# Shaping an antibody interface against a DUF3127 protein

The starting design is an antibody Fv, with a heavy chain (HC) and a light chain (LC), set against a DUF3127 domain-containing protein from Bacteroidota. All structures and binding outcomes here are predictions, and nothing was measured.

Target: MEIEGSVKLIFETQTFNSGFQKREFVITTKEQYPQDIKFELVKDRIDLVDAYNPGDDLKVHFNIRGNEYNGKYFVNLQAWRIEAIAPQAAEPVDFGSAGLPEEPPMADDGAEDDLPF

Starting design: VH: EVQLQESGPSLVKPSQTLSLTCSVTGDSVSSGLWSWIRKFPGNKLEYMGYINSLGETNYHPSLKSRISITRDTSKNQYYLQLNSVTTEDTATYYCASRKEGVWGAGTTVTVSS VL: DIVLTQSPATLSVTPGDSVSLSCRASQSVNNYLHWYQQKSHESPRLLIKYASTLESGIPSRFSGSGSGTDFTLSINSVETEDFGMYFCQQWHNGLSTFGGGTKLEIK

In silico complex, binder last:
């Protein structure tokens, strides 16, 4: 799934007791009714947002992650790819784009054991 | 401590491809943001582009037709290729870690017949 | 591209003097402006990040100020090891530009 918007906030990396790391960021969508949408980056993807500052325009690729805790259901948006929106018309394939990233598996390991909901 | 070291030829002929290597210690090129920057005679700096933790690249628009940044995570190295060089590509080339603000010592490349 | 204009191009001073170096952006960069020092035969060294935050290990005689388009690097009581080149840098949409530099030299 993809969505475009401007960076509103970038949070510091959180490290949990298990050693699990998470980094959150917020974009404001450019629709008629703008939405502030929070995404999370985990594991080897926490550095993806380092290229950007608040005010930058991004396309965010993400998965919807749902879970249950104590009879309550929660939804998180897990970003797995971020790219800048160029002001120019799209170029043909960038010769530096070899090895395009894969979407991570939907089933993650138990690295989120210490995360509160 | 993150350290970066550039290596490659000091002389390249016009129309050839400039190829440089950055060797990284103290951090993994598979995480973070790894850049190439050059300094022209006269002290003008130009940001050339980066490779990120996914192996994706972003290049300065003026170089996009000629530049390639790649990596080898098993060697903990990343690379610059600049095609079709001219004398205007004569510069000191630096590799740098964006996250740490650490630069290599630089390597001077002269493009001359 | 965001153009960063540094002034003066050269600044000649005696050790002990206090100086200010200017960086002006062609459009607002908020506080995403960084300062580097490069001494002769050395790699650039980060001094100030985010306009005003002193990098760890940098002497407190260095300070940065400004936001938007006008930024200043100040050196209180210049020491002999401070002579060299100074660059401002900004990041926008994943790419960066640099100022033309200010050379700080002994009078």
């Amino acid at each position: 799934m993809e969505i475009e918007g401007s960076v509103k906030l970038i949070f510091e990396t959180q490290t949990f007791n298990s050693g699990f790391q998470k980094r959150e960021f917020v974009i404001t969508t450019k629709e008629q009714y703008p939405q502030d949408i929070k995404f999370e980056l985990v594991k080897d993807r926490i550095d993806l947002v380092d290229a950007y500052n608040p005010g930058d325009d991004l396309k965010v690729h993400f998965n919807i992650r749902g879970n249950e805790y104590n009879g309550k259901y929660f939804v998180n948006l897990q970003a797995w790819r971020i790219e800048a929106i160029a002001p120019q018309a799209a170029e043909p394939v960038d010769f530096g784009s070899a090895g395009l990233p894969e979407e991570p598996p939907m089933a993650d390991d138990g690295a989120e054991d210490d995360l509160p909901f | 401590e993150v350290q970066l070291q550039e290596s490659g030829p000091s002389l390249v002929k016009p129309s050839q491809t400039l190829s440089l290597t950055c060797s990284v210690t103290g951090d993994s090129v598979s995480s973070g943001l790894w850049s190439w920057i050059r300094k022209f005679p006269g002290n003008k700096l130009e940001y050339m582009g980066y490779i990120n933790s996914l192996g994706e690249t972003n290049y300065h628009p003026s170089l996009k037709s000629r530049i390639s940044i790649t990596r080898d995570t098993s060697k903990n190295q990343y690379y610059l290729q600049l095609n079709s060089v001219t004398t205007e590509d004569t510069a000191t080339y630096y590799c740098a870690s964006r996250k740490e603000g650490v630069w290599g010592a630089g390597t001077t490349v002269t493009v001359s017949s | 591209d965001i153009v960063l204009t540094q002034s003066p191009a050269t600044l000649s001073v005696t050790p002990g003097d206090s100086v200010s170096l200017s960086c002006r952006a062609s459009q607002s960069v908020n506080n995403y402006l960084h300062w580097y020092q490069q001494k002769s035969h050395e790699s650039p060294r980060l001094l100030i990040k985010y306009a005003s935050t002193l990098e760890s290990g940098i002497p407190s005689r260095f300070s940065g100020s400004g936001s938007g388009t006008d930024f200043t690097l100040s050196i209180n009581s210049v020491e002999t090891e401070d002579f060299g080149m100074y660059f401002c840098q900004q990041w926008h949409n994943g790419l960066s530009t640099f100022g033309g530099g200010t050379k700080l030299e002994i009078k």

Numbering is sequential along each chain, and residues without an HC or LC label are the target's. The HC loops cover a helical patch containing Asp47, Leu48, Asp50 and Ala51, with salt bridges from HC Lys99 to Asp47 and HC Glu56 to Arg81. The LC meets the following stretch, Asn53 to Asp57. The starting design is our first working design.

## 1. HC G32R + HC L54T

HC Gly32 hydrogen-bonds to Asp47 through its backbone, while HC Leu54 rests against Arg45, Leu48, Arg81 and Pro101. The design ranks worse and is dropped. It yields no reliable pose. The smaller, more polar threonine may cover Leu48 poorly, but the two effects cannot be separated.

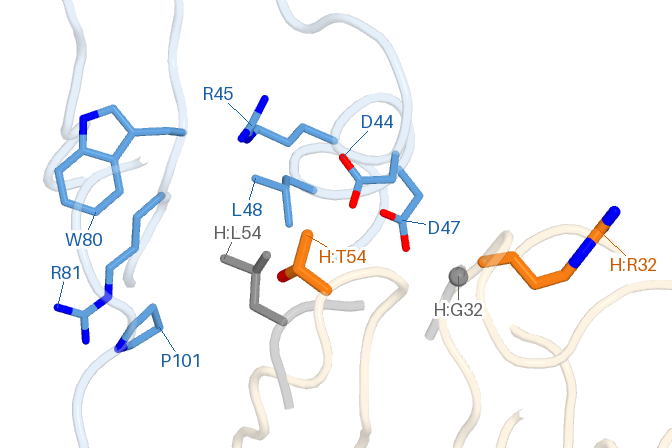
HC L54T and HC G32R near Arg45, Asp47, Leu48 and Arg81, with old side chains gray, new ones orange and target residues blue. In every panel, a dashed line is a polar contact in that particular model; the text follows the consensus of the predictions, so the two can differ.

## 2. HC S53N + LC W91F

HC Ser53 grazes Asp44 and Leu48, and the LC Trp91 backbone hydrogen-bonds to Asn53. Predicted affinity rises, making this the working design.

HC Asn53 bonds to the Asp44 backbone, whereas LC Phe91 only brushes Asn53. The pose shifts: HC Leu54 gains Asp44, HC Leu54 and HC Glu56 stop packing against Arg81, and HC Gly32 loses its bond. The new hydrogen bond may contribute, though neither mutation is tested alone.

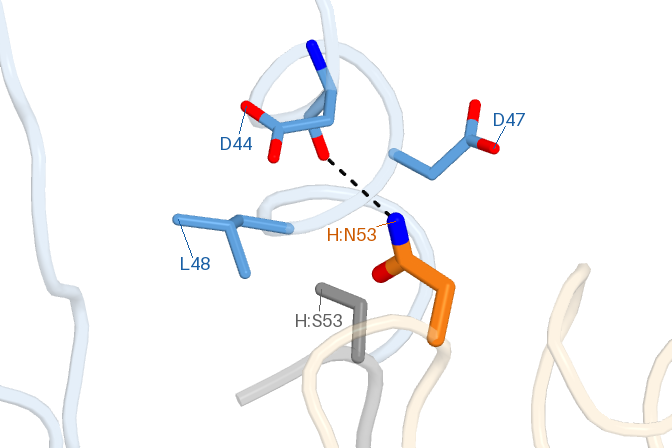
HC S53N beside Asp44, Asp47 and Leu48.

## 3. HC R98F

HC Arg98 lies against Ala51 and hydrogen-bonds to its backbone. The replacement underperforms badly in silico, with no dependable pose. Phenylalanine's ring cannot donate that bond and removes a positive charge from an acidic neighborhood, and either loss could matter.

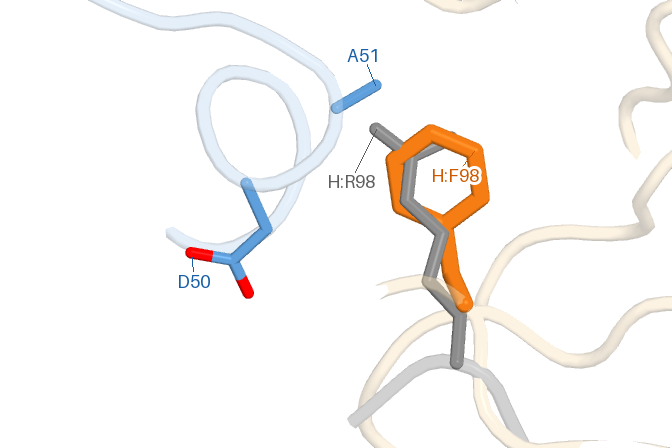
HC R98F near Asp50 and Ala51.

## 4. HC N53S + HC L54I + HC T57N + LC N93L

HC Asn53 bonds to the Asp44 backbone, HC Leu54 contacts Asp44, Arg45 and Leu48, and HC Thr57 has no steady partner. LC Asn93 packs against Asp56 and hydrogen-bonds to both Asp56 and Asp57. This combination ranks better and becomes the working design.

HC Ser53 keeps the Asp44 bond, HC Ile54 covers Arg45, Leu48 and Pro101, and HC Asn57 skims Phe95. LC Leu93 retains both Asp56 contacts but loses the Asp57 bond. Meanwhile, HC Gly32 regains Asp47, HC Asn52 meets Leu48, and HC Glu56 again packs against Arg81. Better overall seating is plausible, with no single mutation identifiable as the cause.

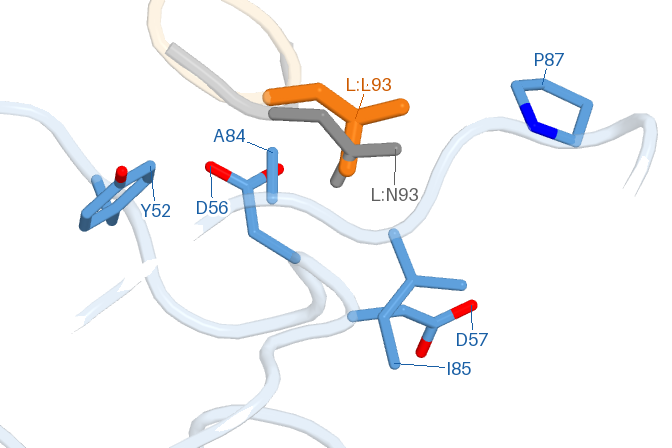
LC N93L among Asp56, Asp57 and Ala84.

## 5. HC G32Y + HC L33S + HC S53N + HC I54K

HC Gly32 and HC Ser53 bond to Asp47 and Asp44, respectively. HC Leu33 covers Asp50 and Ala51, and HC Ile54 sits over Arg45, Leu48 and Pro101. Predicted affinity falls sharply, so the working design stays. No pose is trustworthy, but exchanging two hydrophobic contact residues for polar ones is a reasonable suspect.

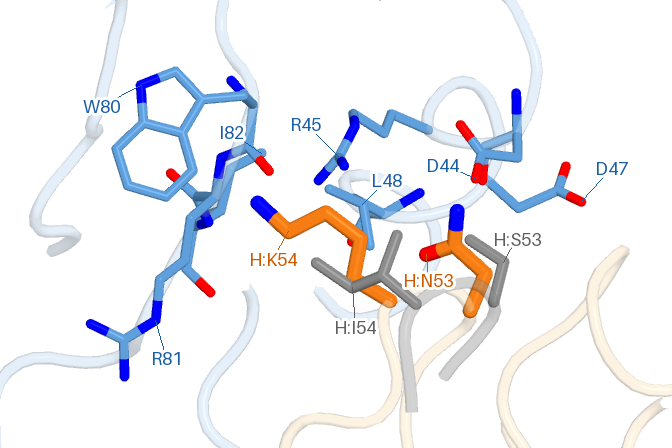
HC I54K and HC S53N, overlaid on the earlier pose, near Asp44, Arg45, Leu48 and Arg81.

## 6. HC L33V + HC N57I

HC Leu33 packs against Asp50 and Ala51, while HC Asn57 has only a glancing contact with Phe95. The pair ranks far worse and gives no convincing pose. Valine is hydrophobic but shorter than leucine, so it may fall short of the helix. HC N57I could also be responsible.

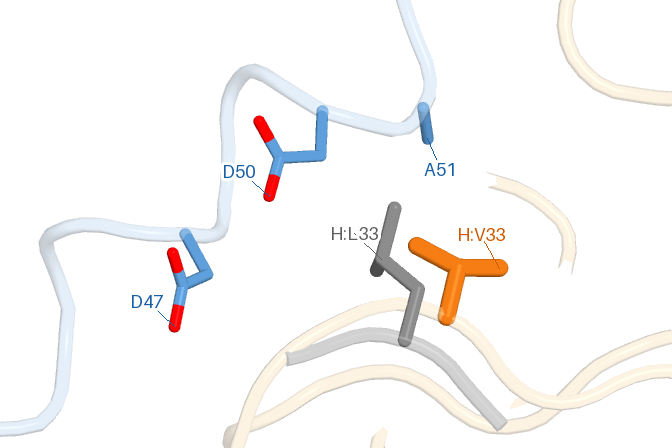
HC L33V facing Asp47, Asp50 and Ala51.

## 7. HC L33Y + HC S53Q

These mutations replace the leucine over Asp50 and Ala51 and the serine bonded to Asp44. They are expected to hurt greatly, and the complex has no well-defined pose. Both side chains grow, so crowding at either site is possible.

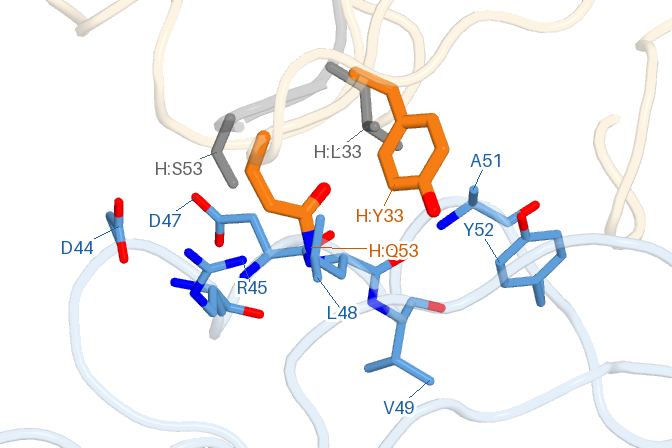
HC L33Y and HC S53Q, superimposed on the earlier pose, around Asp44, Asp47, Leu48 and Ala51.

## 8. HC G32Q + HC L33Q + HC Y50F + HC S53L

HC Gly32 and HC Ser53 supply the bonds to Asp47 and Asp44, while HC Leu33 and HC Tyr50 both touch Ala51, the leucine also reaching Asp50. This design also ranks far worse, without a reliable pose. It removes two hydroxyl groups and puts a polar amide at a hydrophobic contact, which leaves several candidate causes.

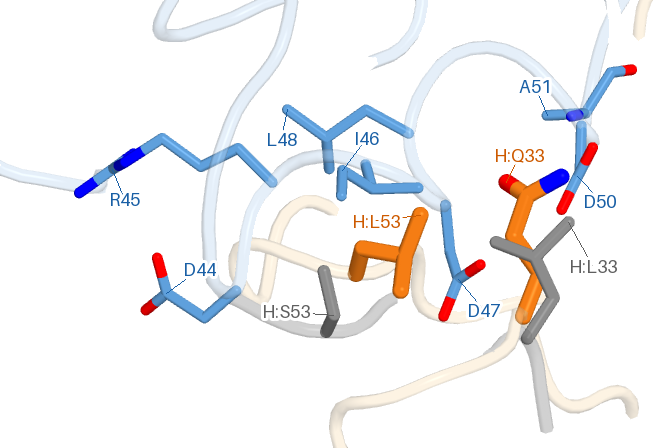
HC S53L and HC L33Q, placed on the earlier pose, near Asp44, Leu48, Asp50 and Ala51.

## 9. LC N30S + LC G94D

LC Asn30 lightly touches Pro54, and LC Gly94 brushes Ala51, Tyr52 and Asp56. Predicted affinity drops steeply, and no credible pose emerges. Aspartate adds bulk and negative charge near Asp56 where glycine had neither, a likely problem, although LC N30S is not cleared.

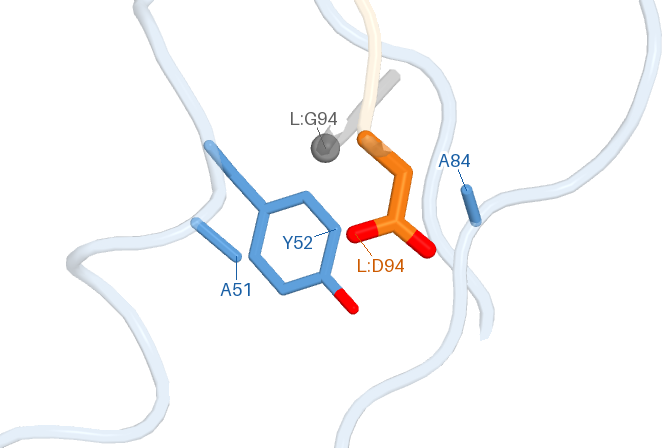
LC G94D near Ala51, Tyr52 and Ala84.

## 10. LC Y32D

The ring of LC Tyr32 lies against Asn53 and Pro54. Aspartate underperforms by a wide margin in silico, leaving the pose uncertain. Aromatic rings pack well against proline, and a short, charged side chain probably cannot replace that surface.

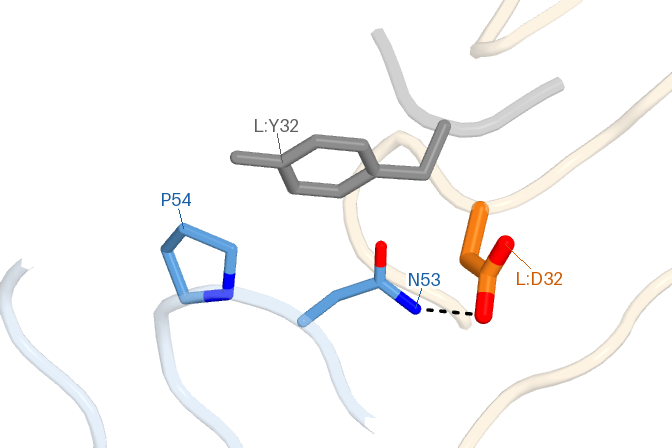
LC Y32D opposite Asn53 and Pro54.

## 11. HC G32Y

HC Gly32 contacts Asp47 through a backbone hydrogen bond. With tyrosine, predicted affinity is essentially unchanged, and the working design keeps glycine. The bond survives, since it needs no side chain, and the ring adds packing against Asp47 without evident benefit. This suggests that design 5 suffered from its other mutations.

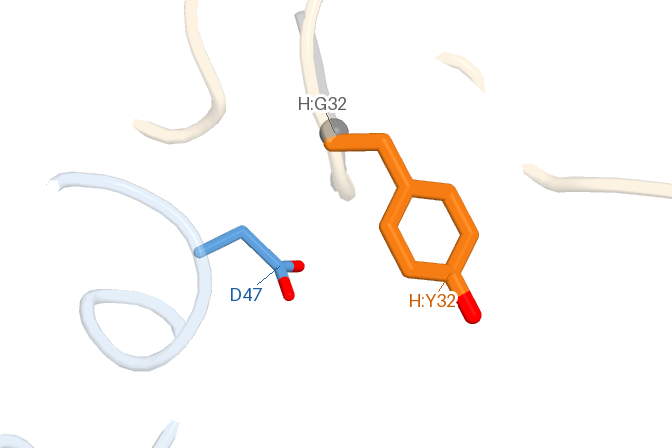
HC G32Y beside Asp47.

## 12. HC S53A + LC Y32S

HC Ser53 bonds to the Asp44 backbone, and LC Tyr32 covers Asn53 and Pro54. The design ranks far worse and is set aside.

HC Ala53 merely grazes Asp44 and Leu48, while LC Ser32 touches and hydrogen-bonds to Asn53 but misses Pro54. In the shifted pose, LC Asn30 and LC Gly94 gain bonds to the Pro54 and Ala51 backbones. However, HC Leu33 leaves Asp50 and HC Arg98 loses Ala51. The added hydrogen bonds apparently cannot repay these losses.

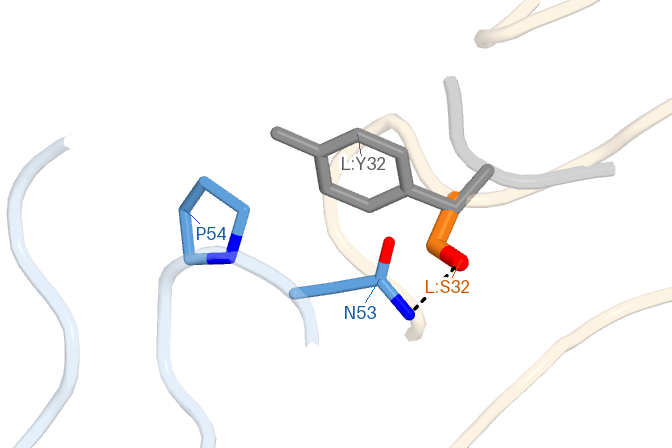
LC Y32S next to Asn53 and Pro54.

## 13. HC E56D

HC Glu56 forms a salt bridge with Arg81 and packs against both Arg81 and Pro101. The mutant outperforms the working design in silico and takes its place.

HC Asp56 preserves the salt bridge and the Pro101 contact, but no longer packs against Arg81. A shorter side chain may give up less flexibility on pairing, though the contacts themselves do not explain the gain.

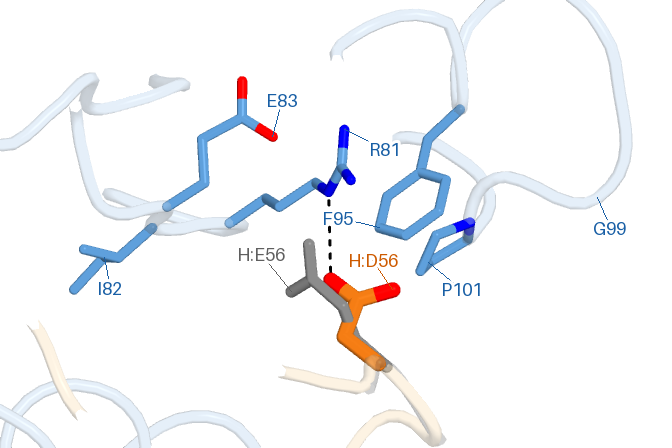
HC E56D near Arg81, Glu83 and Pro101.

## 14. HC S53R

HC Ser53 holds its hydrogen bond to the Asp44 backbone. Arginine is expected to hurt severely, and no dependable pose is found. Although Asp44 and Asp47 offer opposite charges, the site has accommodated serine and asparagine, so arginine may simply be too long.

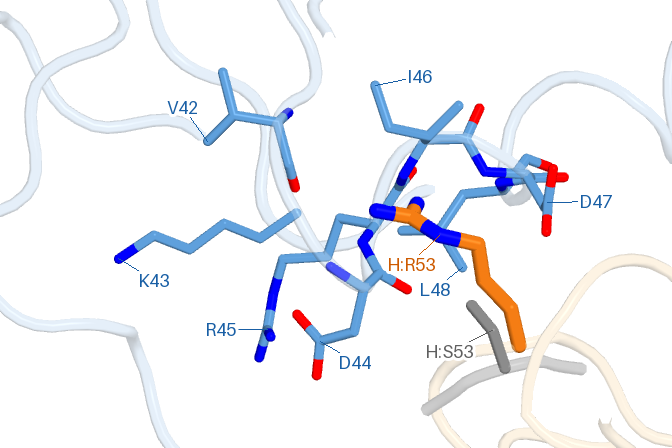
HC S53R, laid over the earlier pose, among Lys43, Asp44, Arg45 and Asp47.

## 15. HC N52I + HC I54K

HC Asn52 touches Leu48, and HC Ile54 now spans Arg45, Leu48, Arg81 and Pro101. Predicted affinity falls a long way, and the working design is retained.

HC Ile52 contacts Asp47 and Leu48. HC Lys54 forms a salt bridge with Asp44 and still touches Arg45, but abandons Leu48, Arg81 and Pro101. LC Gly94 gains a backbone bond to Ala51, yet HC Leu33 loses Asp50, HC Tyr50 loses a hydrogen bond to Tyr52, and HC Asp56 approaches the like-charged Glu83. The new salt bridge seems a poor trade, though the two mutations' shares are unknown.

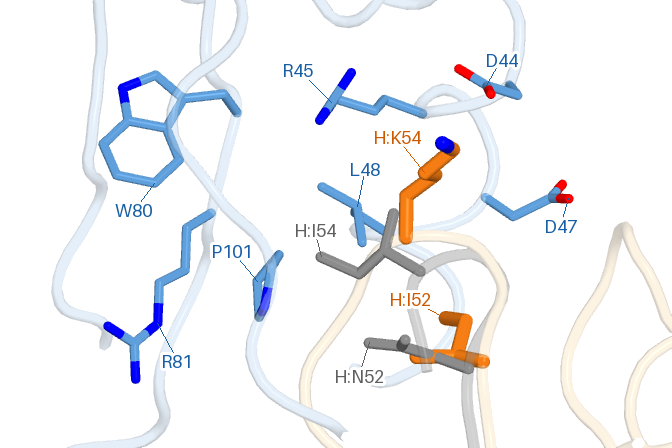
HC I54K and HC N52I around Asp44, Arg45, Asp47 and Leu48.

## The final design and what the target wants

Design 13 is the overall best and ranks far better than the start, with a confidently predicted interface. It carries HC L54I + HC E56D + HC T57N + LC W91F + LC N93L.

Final design: VH: EVQLQESGPSLVKPSQTLSLTCSVTGDSVSSGLWSWIRKFPGNKLEYMGYINSIGDNNYHPSLKSRISITRDTSKNQYYLQLNSVTTEDTATYYCASRKEGVWGAGTTVTVSS VL: DIVLTQSPATLSVTPGDSVSLSCRASQSVNNYLHWYQQKSHESPRLLIKYASTLESGIPSRFSGSGSGTDFTLSINSVETEDFGMYFCQQFHLGLSTFGGGTKLEIK

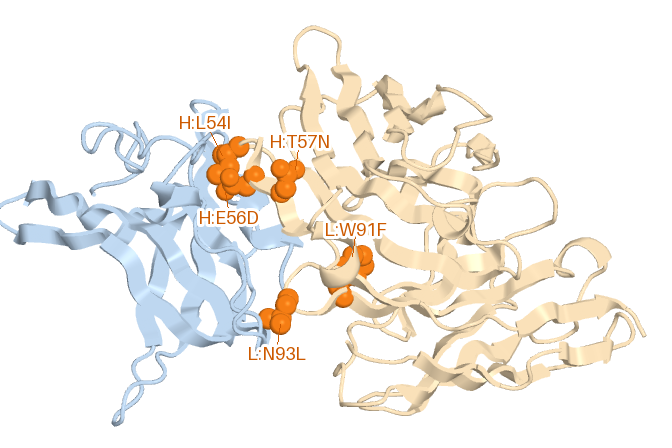
The whole final complex, with the target pale blue, the binder pale orange and side chains that differ from the start as orange spheres.

Single mutations give the firmest guidance. The predictions favor arginine at HC 98 to bond to the Ala51 backbone, aspartate at HC 56 to pair with Arg81, and tyrosine at LC 32 over Asn53 and Pro54. HC 53 appears to need a compact hydrogen-bonding side chain facing Asp44, while HC 32 works through its backbone and accepts glycine or tyrosine.

Combined mutations point, less firmly, to leucine at HC 33 over Asp50 and Ala51, isoleucine or leucine at HC 54 over Leu48, and glycine at LC 94. HC Tyr50, HC Asn52, LC Phe91 and LC Leu93 complete the modelled interface.

The predictions disfavor phenylalanine at HC 98, arginine at HC 53 and aspartate at LC 32. They also caution against lysine at HC 54 and aspartate at LC 94. Although this surface is rich in aspartates, they do not favor adding positive charge at the expense of a close fit.